# Side-chain replacements in a minibinder against an excisionase-family protein

The target is an excisionase-family DNA-binding protein from Desulfobacter.

Target sequence: MEILISELCQSIGVSRTTIERWIRQGKLPVSKKGRTYSFHARDLKNWAEKNHIALNLEPRPAQGPETKVEVSLSTALETGGVYHDIDTGSDVPSVINACVERIEAIPDEFKTDLVQQLVQREEALSTGIGGGIAIPHPRTPLEYLEQPMVSACFLKNPVDYHALDKKPVSTLFFILFPELKFHLHLLSSLALYLRNKQFSEFLKTCPEQSELIEKIDALHLADKT

Starting binder: SGEYLELLAEIQNLARELYEKGYSFEEILEILKKKVEGRAKPFRMVARYAFEDYKSMVEAENQ

Here is the predicted structure of the unmutated complex.
Amino acid sequence: MEILISELCQSIGVSRTTIERWIRQGKLPVSKKGRTYSFHARDLKNWAEKNHIALNLEPRPAQGPETKVEVSLSTALETGGVYHDIDTGSDVPSVINACVERIEAIPDEFKTDLVQQLVQREEALSTGIGGGIAIPHPRTPLEYLEQPMVSACFLKNPVDYHALDKKPVSTLFFILFPELKFHLHLLSSLALYLRNKQFSEFLKTCPEQSELIEKIDALHLADKT
Amino acid sequence: SGEYLELLAEIQNLARELYEKGYSFEEILEILKKKVEGRAKPFRMVARYAFEDYKSMVEAENQ
């Protein structure tokens, strides 16, 4: 029976980073197919006994792809929140700082680092994707998050965000994730909704959180594909 | 209107797919460059930075 690295992390109670370090140090029985690791359950059990590590492996009925991420855009918005009438300064760092201060789901001790990561990402290429919208996101997973989120921020006044269409930004969707797979899924979902003309026009009304979530659920775009 | 975001998402998902199949980042970058070589410069820039974001995120997870 093959074990995934995620299953091993859960079974032993260590991070993926720790498992990958052990693999690099030659401490863990592993097979590598391309950049994907697999572990044979018997070899893991022998290794765990030898190293006095508690291993709780339960049989999995299928090795089907766990690639499908189950977080919906509406659930992510419930977690991240929707914030209105945000007063900012006139530059990108001031916008990011003002928005992050409003995001309740981010522990205060992490907000300064998050602002720095987001500002540094914007300096590479603006996430102002046109239509008055930006999608700030970090380049490093936020491991302190228990679940992914999207925080929607409606600015009191549009700001020059160096957007790709050279128009000011008044709406930001912060994509915040504990693991890369959630980022990729939420990004794709948000792209699908922002292409929809009905949704884009609705955003211009600066909807309240319940209205926004209701519209997303009513359109149901991610399930139609 | 949403073309940049759609391209960003497409590039990052393709990069993940190739990385999981065992392609090196150098090989992935060359594939992505070829995919967008006929596009206008802003789209090629979006694709390059989408790749760099993906690479940075993977490298952070591997530490």

All structures and binding changes described here come from computational prediction, and none is measured in the lab.

## The two binding helices

What happens when the binder's first helix takes L8→M?

Result: Predicted binding is improved. Leucine rests against target L187, whereas methionine reaches I135, so a longer, flexible chain may fit this hydrophobic patch better. The mutant becomes the parent.

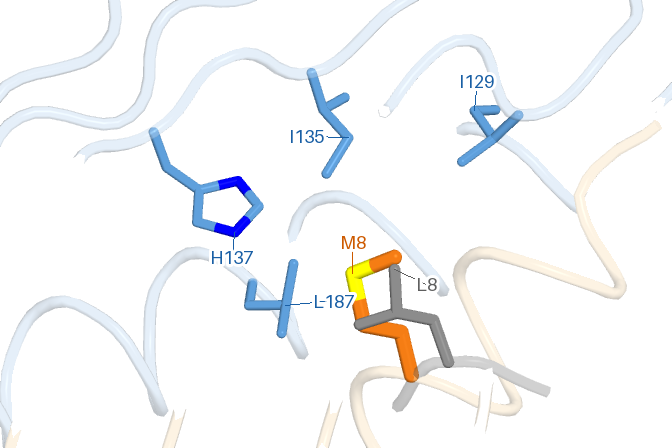
L8→M near target I135 and L187, with the old side chain gray, the new one orange and target residues blue. Each close-up shows one of several predicted models, with close polar atoms joined by dashes; the discussion ignores those that don't recur across predictions.

How do S56→P, M57→L and N62→D, toward the end of helix 3, affect binding?

Result: They are predicted to be strongly deleterious. The binder shifts, P56 only grazes target R139, and L57 keeps L180 but loses R139, F177 and H183. Position 62 makes little contact either way. Proline may distort the helix, though its effect is not isolated.

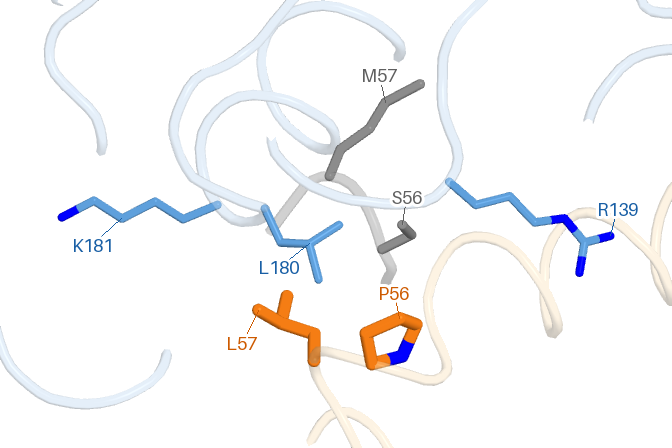
M57→L and S56→P near target R139 and L180, with the parent overlaid on the mutant's pose.

What follows from R16→N in helix 1 with L29→K in helix 2?

Result: The pair is predicted to be beneficial. Binder residue 16 touches target L184 before and after, residue 29 has no stable target contact, and binder Q12 loses its packing against L184. These contacts do not explain the gain. Both replacements carry forward.

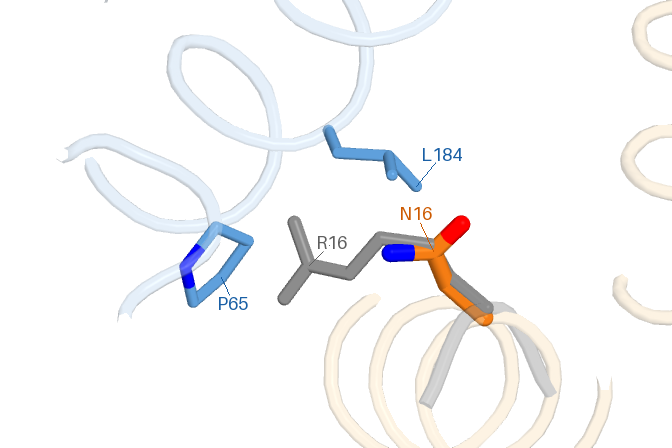
Binder R16→N beside target P65 and L184.

How does the parent respond to L5→Y, Q12→Y and E61→Y?

Result: Predicted binding is greatly reduced. Y5 gains hydrogen bonds to the target backbone at G130 and I133 but leaves L187 and L190. Y12 trades a hydrogen bond to target H183 for packing, and Y61 loses the bond to L180's backbone. The pose shifts, perhaps to accommodate the bulky rings.

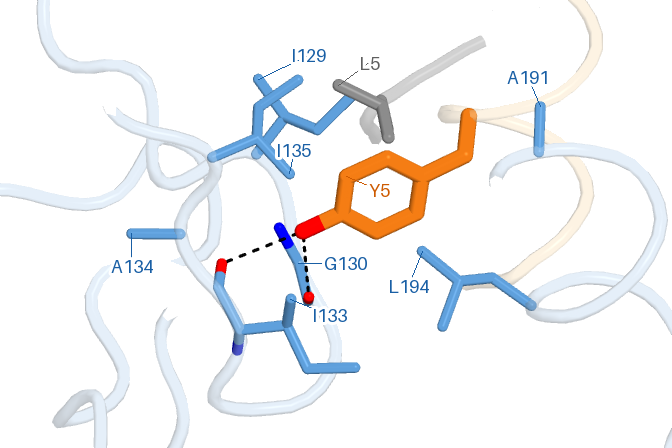
L5→Y among target I129, G130, I133, I135 and L194.

What does D53→F do in helix 3?

Result: It is predicted to be deleterious. Aspartate forms salt bridges with target R121 and R139 and a hydrogen bond with H137. Phenylalanine lies against the same residues and H183 in a shifted pose, but packing apparently cannot substitute for negative charge at this basic site.

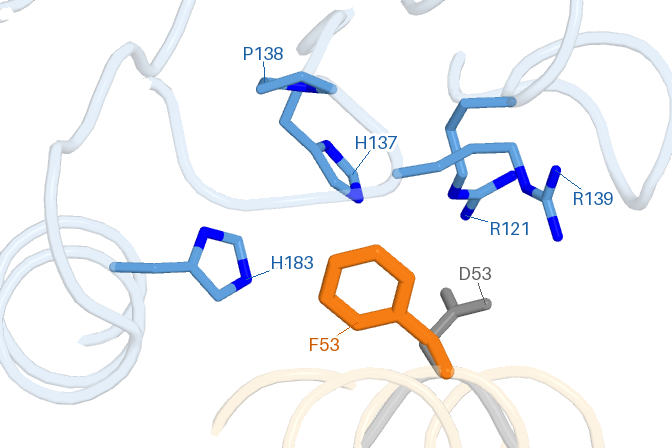
D53→F near target R121, H137 and R139, with the parent overlaid on the mutant's pose.

What is the effect of Y4→T, L5→M and Y54→L?

Result: Predicted binding falls sharply. T4 loses target L164 and only brushes I129. M5 retains just I129 and L194 from leucine's broad hydrophobic patch, and L54 no longer reaches L180 or L184. The binder shifts, and lost nonpolar packing on both helices is a likely cause of the decline.

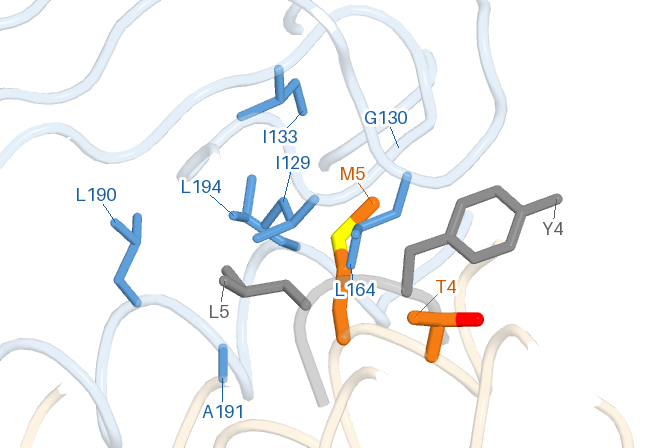
L5→M and Y4→T near target I129, L164 and L194.

## Around target R139 and H183

How do Y49→I and M57→K fare together?

Result: The mutant is predicted to be strongly deleterious. I49 keeps target L125 but loses A124. K57 preserves methionine's packing and adds a hydrogen bond to the P138 backbone, yet placing a charge beside target F177 and L180 may cost more than that bond returns.

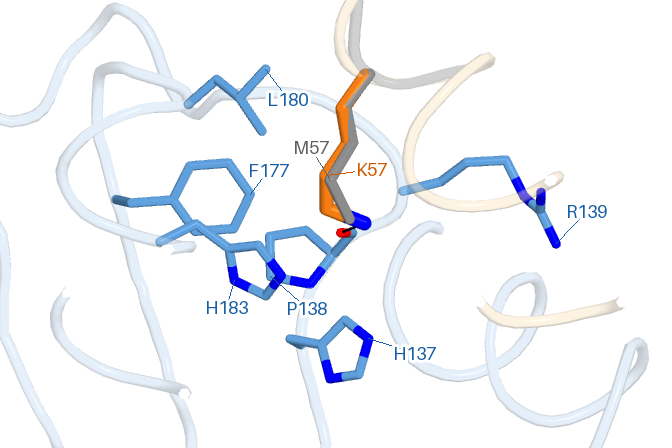
M57→K near target P138, F177 and L180, with the parent overlaid on the mutant's pose.

What comes of Q12→T, D53→H and Y54→M?

Result: Predicted binding is much reduced. The mutant cannot be placed reliably on the target, so its contacts are unknown. The parent's side chains bond to target H183, pair with R121 and R139, and cover L180 and L184. Changing them together plausibly removes too much support.

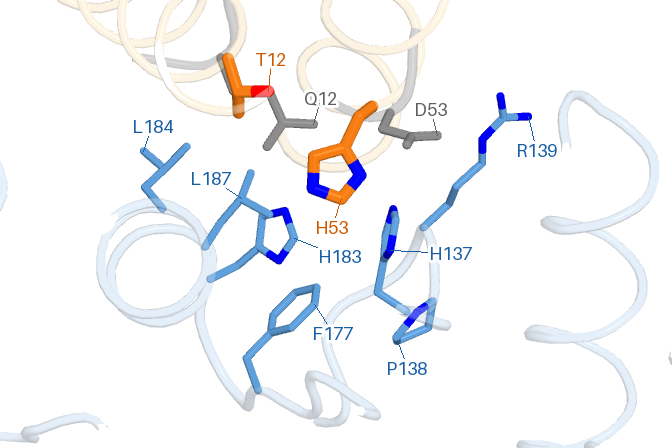
D53→H and Q12→T near target H137, R139 and H183, with the mutant overlaid on the parent's pose.

What about Q12→M with M57→H?

Result: A large reduction in binding is predicted. M12 packs against target H183, L184 and L187 but gives up glutamine's hydrogen bond. H57 hydrogen-bonds to H183 and the R139 backbone while still touching F177 and L180. Polarity may suit position 12 better than 57, although the pair does not separate these effects.

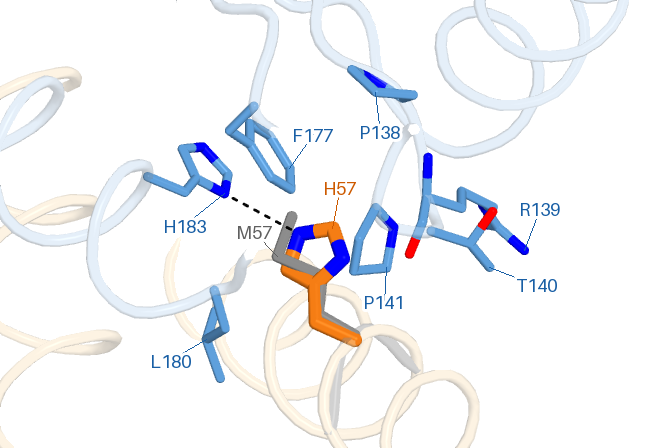
M57→H near target R139, F177 and H183, with the parent overlaid on the mutant's pose.

How does binding respond to Q12→E, E20→S and E61→L?

Result: The combination is predicted to be highly deleterious. E12 still bonds to target H183, and position 20 has no stable contact in either form. L61 keeps P141 and L180 and removes a like-charge approach to target E179, but cannot hydrogen-bond to L180's backbone. That loss, or the new charge at 12, could be responsible.

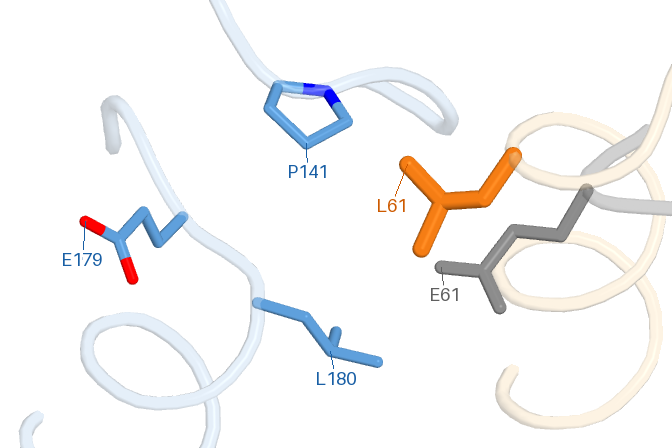
E61→L beside target P141, E179 and L180.

What if helix 3 carries Y49→I, S56→W and M57→L?

Result: Predicted binding is essentially unchanged, and the parent stays. I49 loses target A124, while W56 remains against R139. L57 holds all of methionine's partners and adds T140 and P141. Leucine can evidently fit here, which points toward proline as the problem in the earlier L57 mutant.

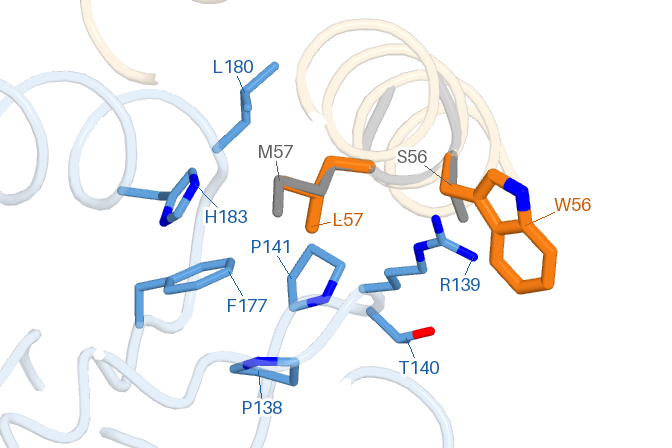
M57→L and S56→W near target R139, T140 and P141, with the parent overlaid on the mutant's pose.

What does M57→Q do alone?

Result: Predicted binding drops steeply. Q57 still touches target R139, F177 and L180 and makes a backbone hydrogen bond with R139, but loses H183. Since glutamine is close to methionine in size, this suggests that the site prefers a nonpolar side chain, consistent with the lysine and histidine mutants.

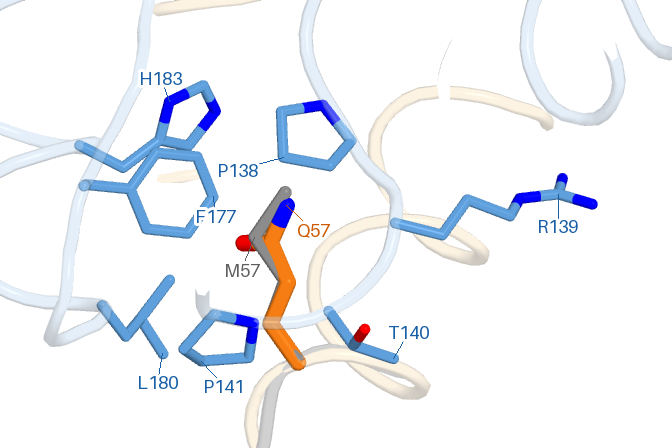
M57→Q near target F177, L180 and H183, with the parent overlaid on the mutant's pose.

## Binder helix 1 and the patch at target L125

What is the outcome of E10→K, Q12→K and Y49→V?

Result: The set is predicted to be beneficial. K12 keeps the hydrogen bond to target H183, adds one to H137 and lies against L187. V49 keeps L125 but loses A124, and position 10 stays out of contact. As the pose shifts, binder V46 meets target L125 and binder Y19 meets target R16. K12 is a plausible contributor, but is not tested alone. This mutant becomes the parent.

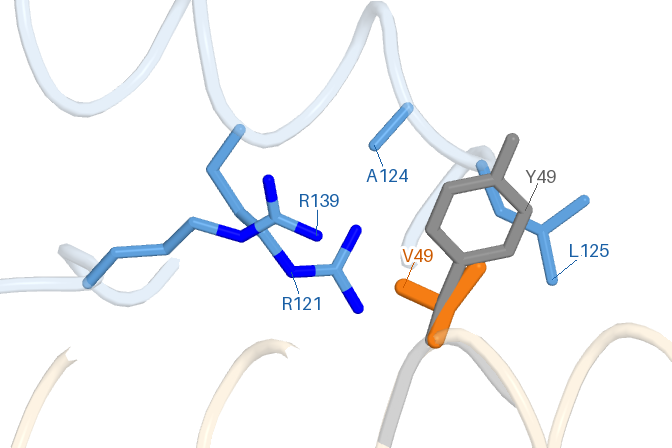
Y49→V near target A124 and L125, with the previous parent overlaid on the mutant's pose.

How do G2→D, K21→M and V49→I compare with this parent?

Result: Predicted binding is reduced. D2 settles against target R195 and I49 reaches A124, while M21 gives up lysine's glancing contacts near the target's N-terminus. Elsewhere, binder L5 loses target I135 and L190, and binder Y19 leaves target R16. These indirect losses may outweigh the local gains.

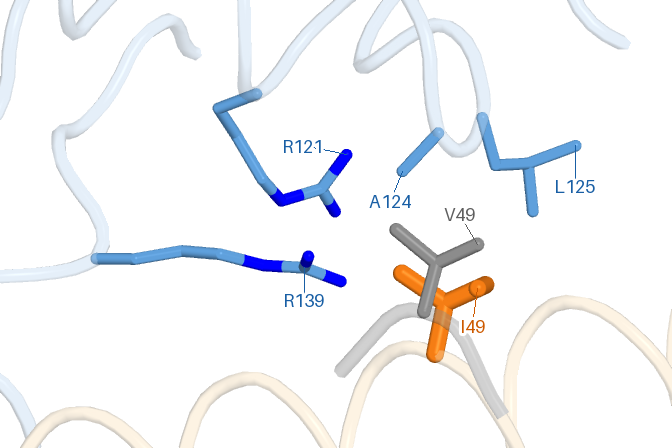
V49→I beside target A124 and L125.

What happens with K12→Q, N13→M and M45→E?

Result: The replacements are predicted to be neutral and are not kept. Q12 retains only the bond to target H183, M13 exchanges a hydrogen bond with S188 for packing against L184, and E45 scarcely reaches L125. Either the new packing compensates, or the lost contacts matter little.

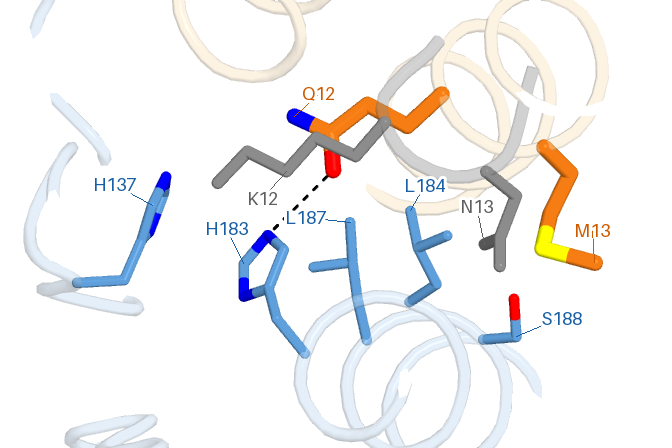
K12→Q and N13→M near target H137, H183, L184 and S188.

## The whole interface

The best design carries L8→M, E10→K, Q12→K, R16→N, L29→K and Y49→V, and its predicted binding is greatly improved over the start, with a confidently modelled interface.

Final binder: SGEYLELMAKIKNLANELYEKGYSFEEIKEILKKKVEGRAKPFRMVARVAFEDYKSMVEAENQ

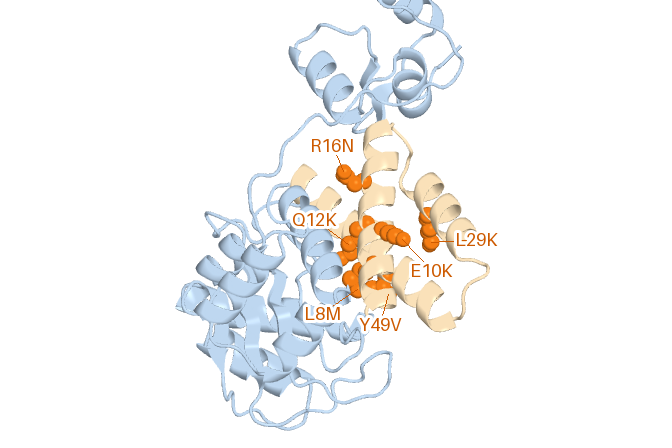
The final complex, with the target pale blue, the binder pale orange and side chains that differ from the start as orange spheres.

On binder helix 1, the predictions favor hydrophobic Y4, L5 and M8 against the target surface around I129, I135, L164 and L187. Position 12 does best with lysine or glutamine, which can donate a hydrogen bond to target H183.

On helix 3, single replacements give the clearest guidance: acidic D53 between target R121 and R139, and a nonpolar residue such as M57 against F177, L180 and H183. Combined replacements also suggest keeping Y54 against target L180 and E61 bonded to its backbone, while valine suffices at 49 beside target L125.

The predictions disfavor trading the charge at 53 for a ring, or putting a polar residue at 57. With less certain attribution, they also argue against proline at 56, several new bulky rings at once, and smaller side chains at 4 and 54.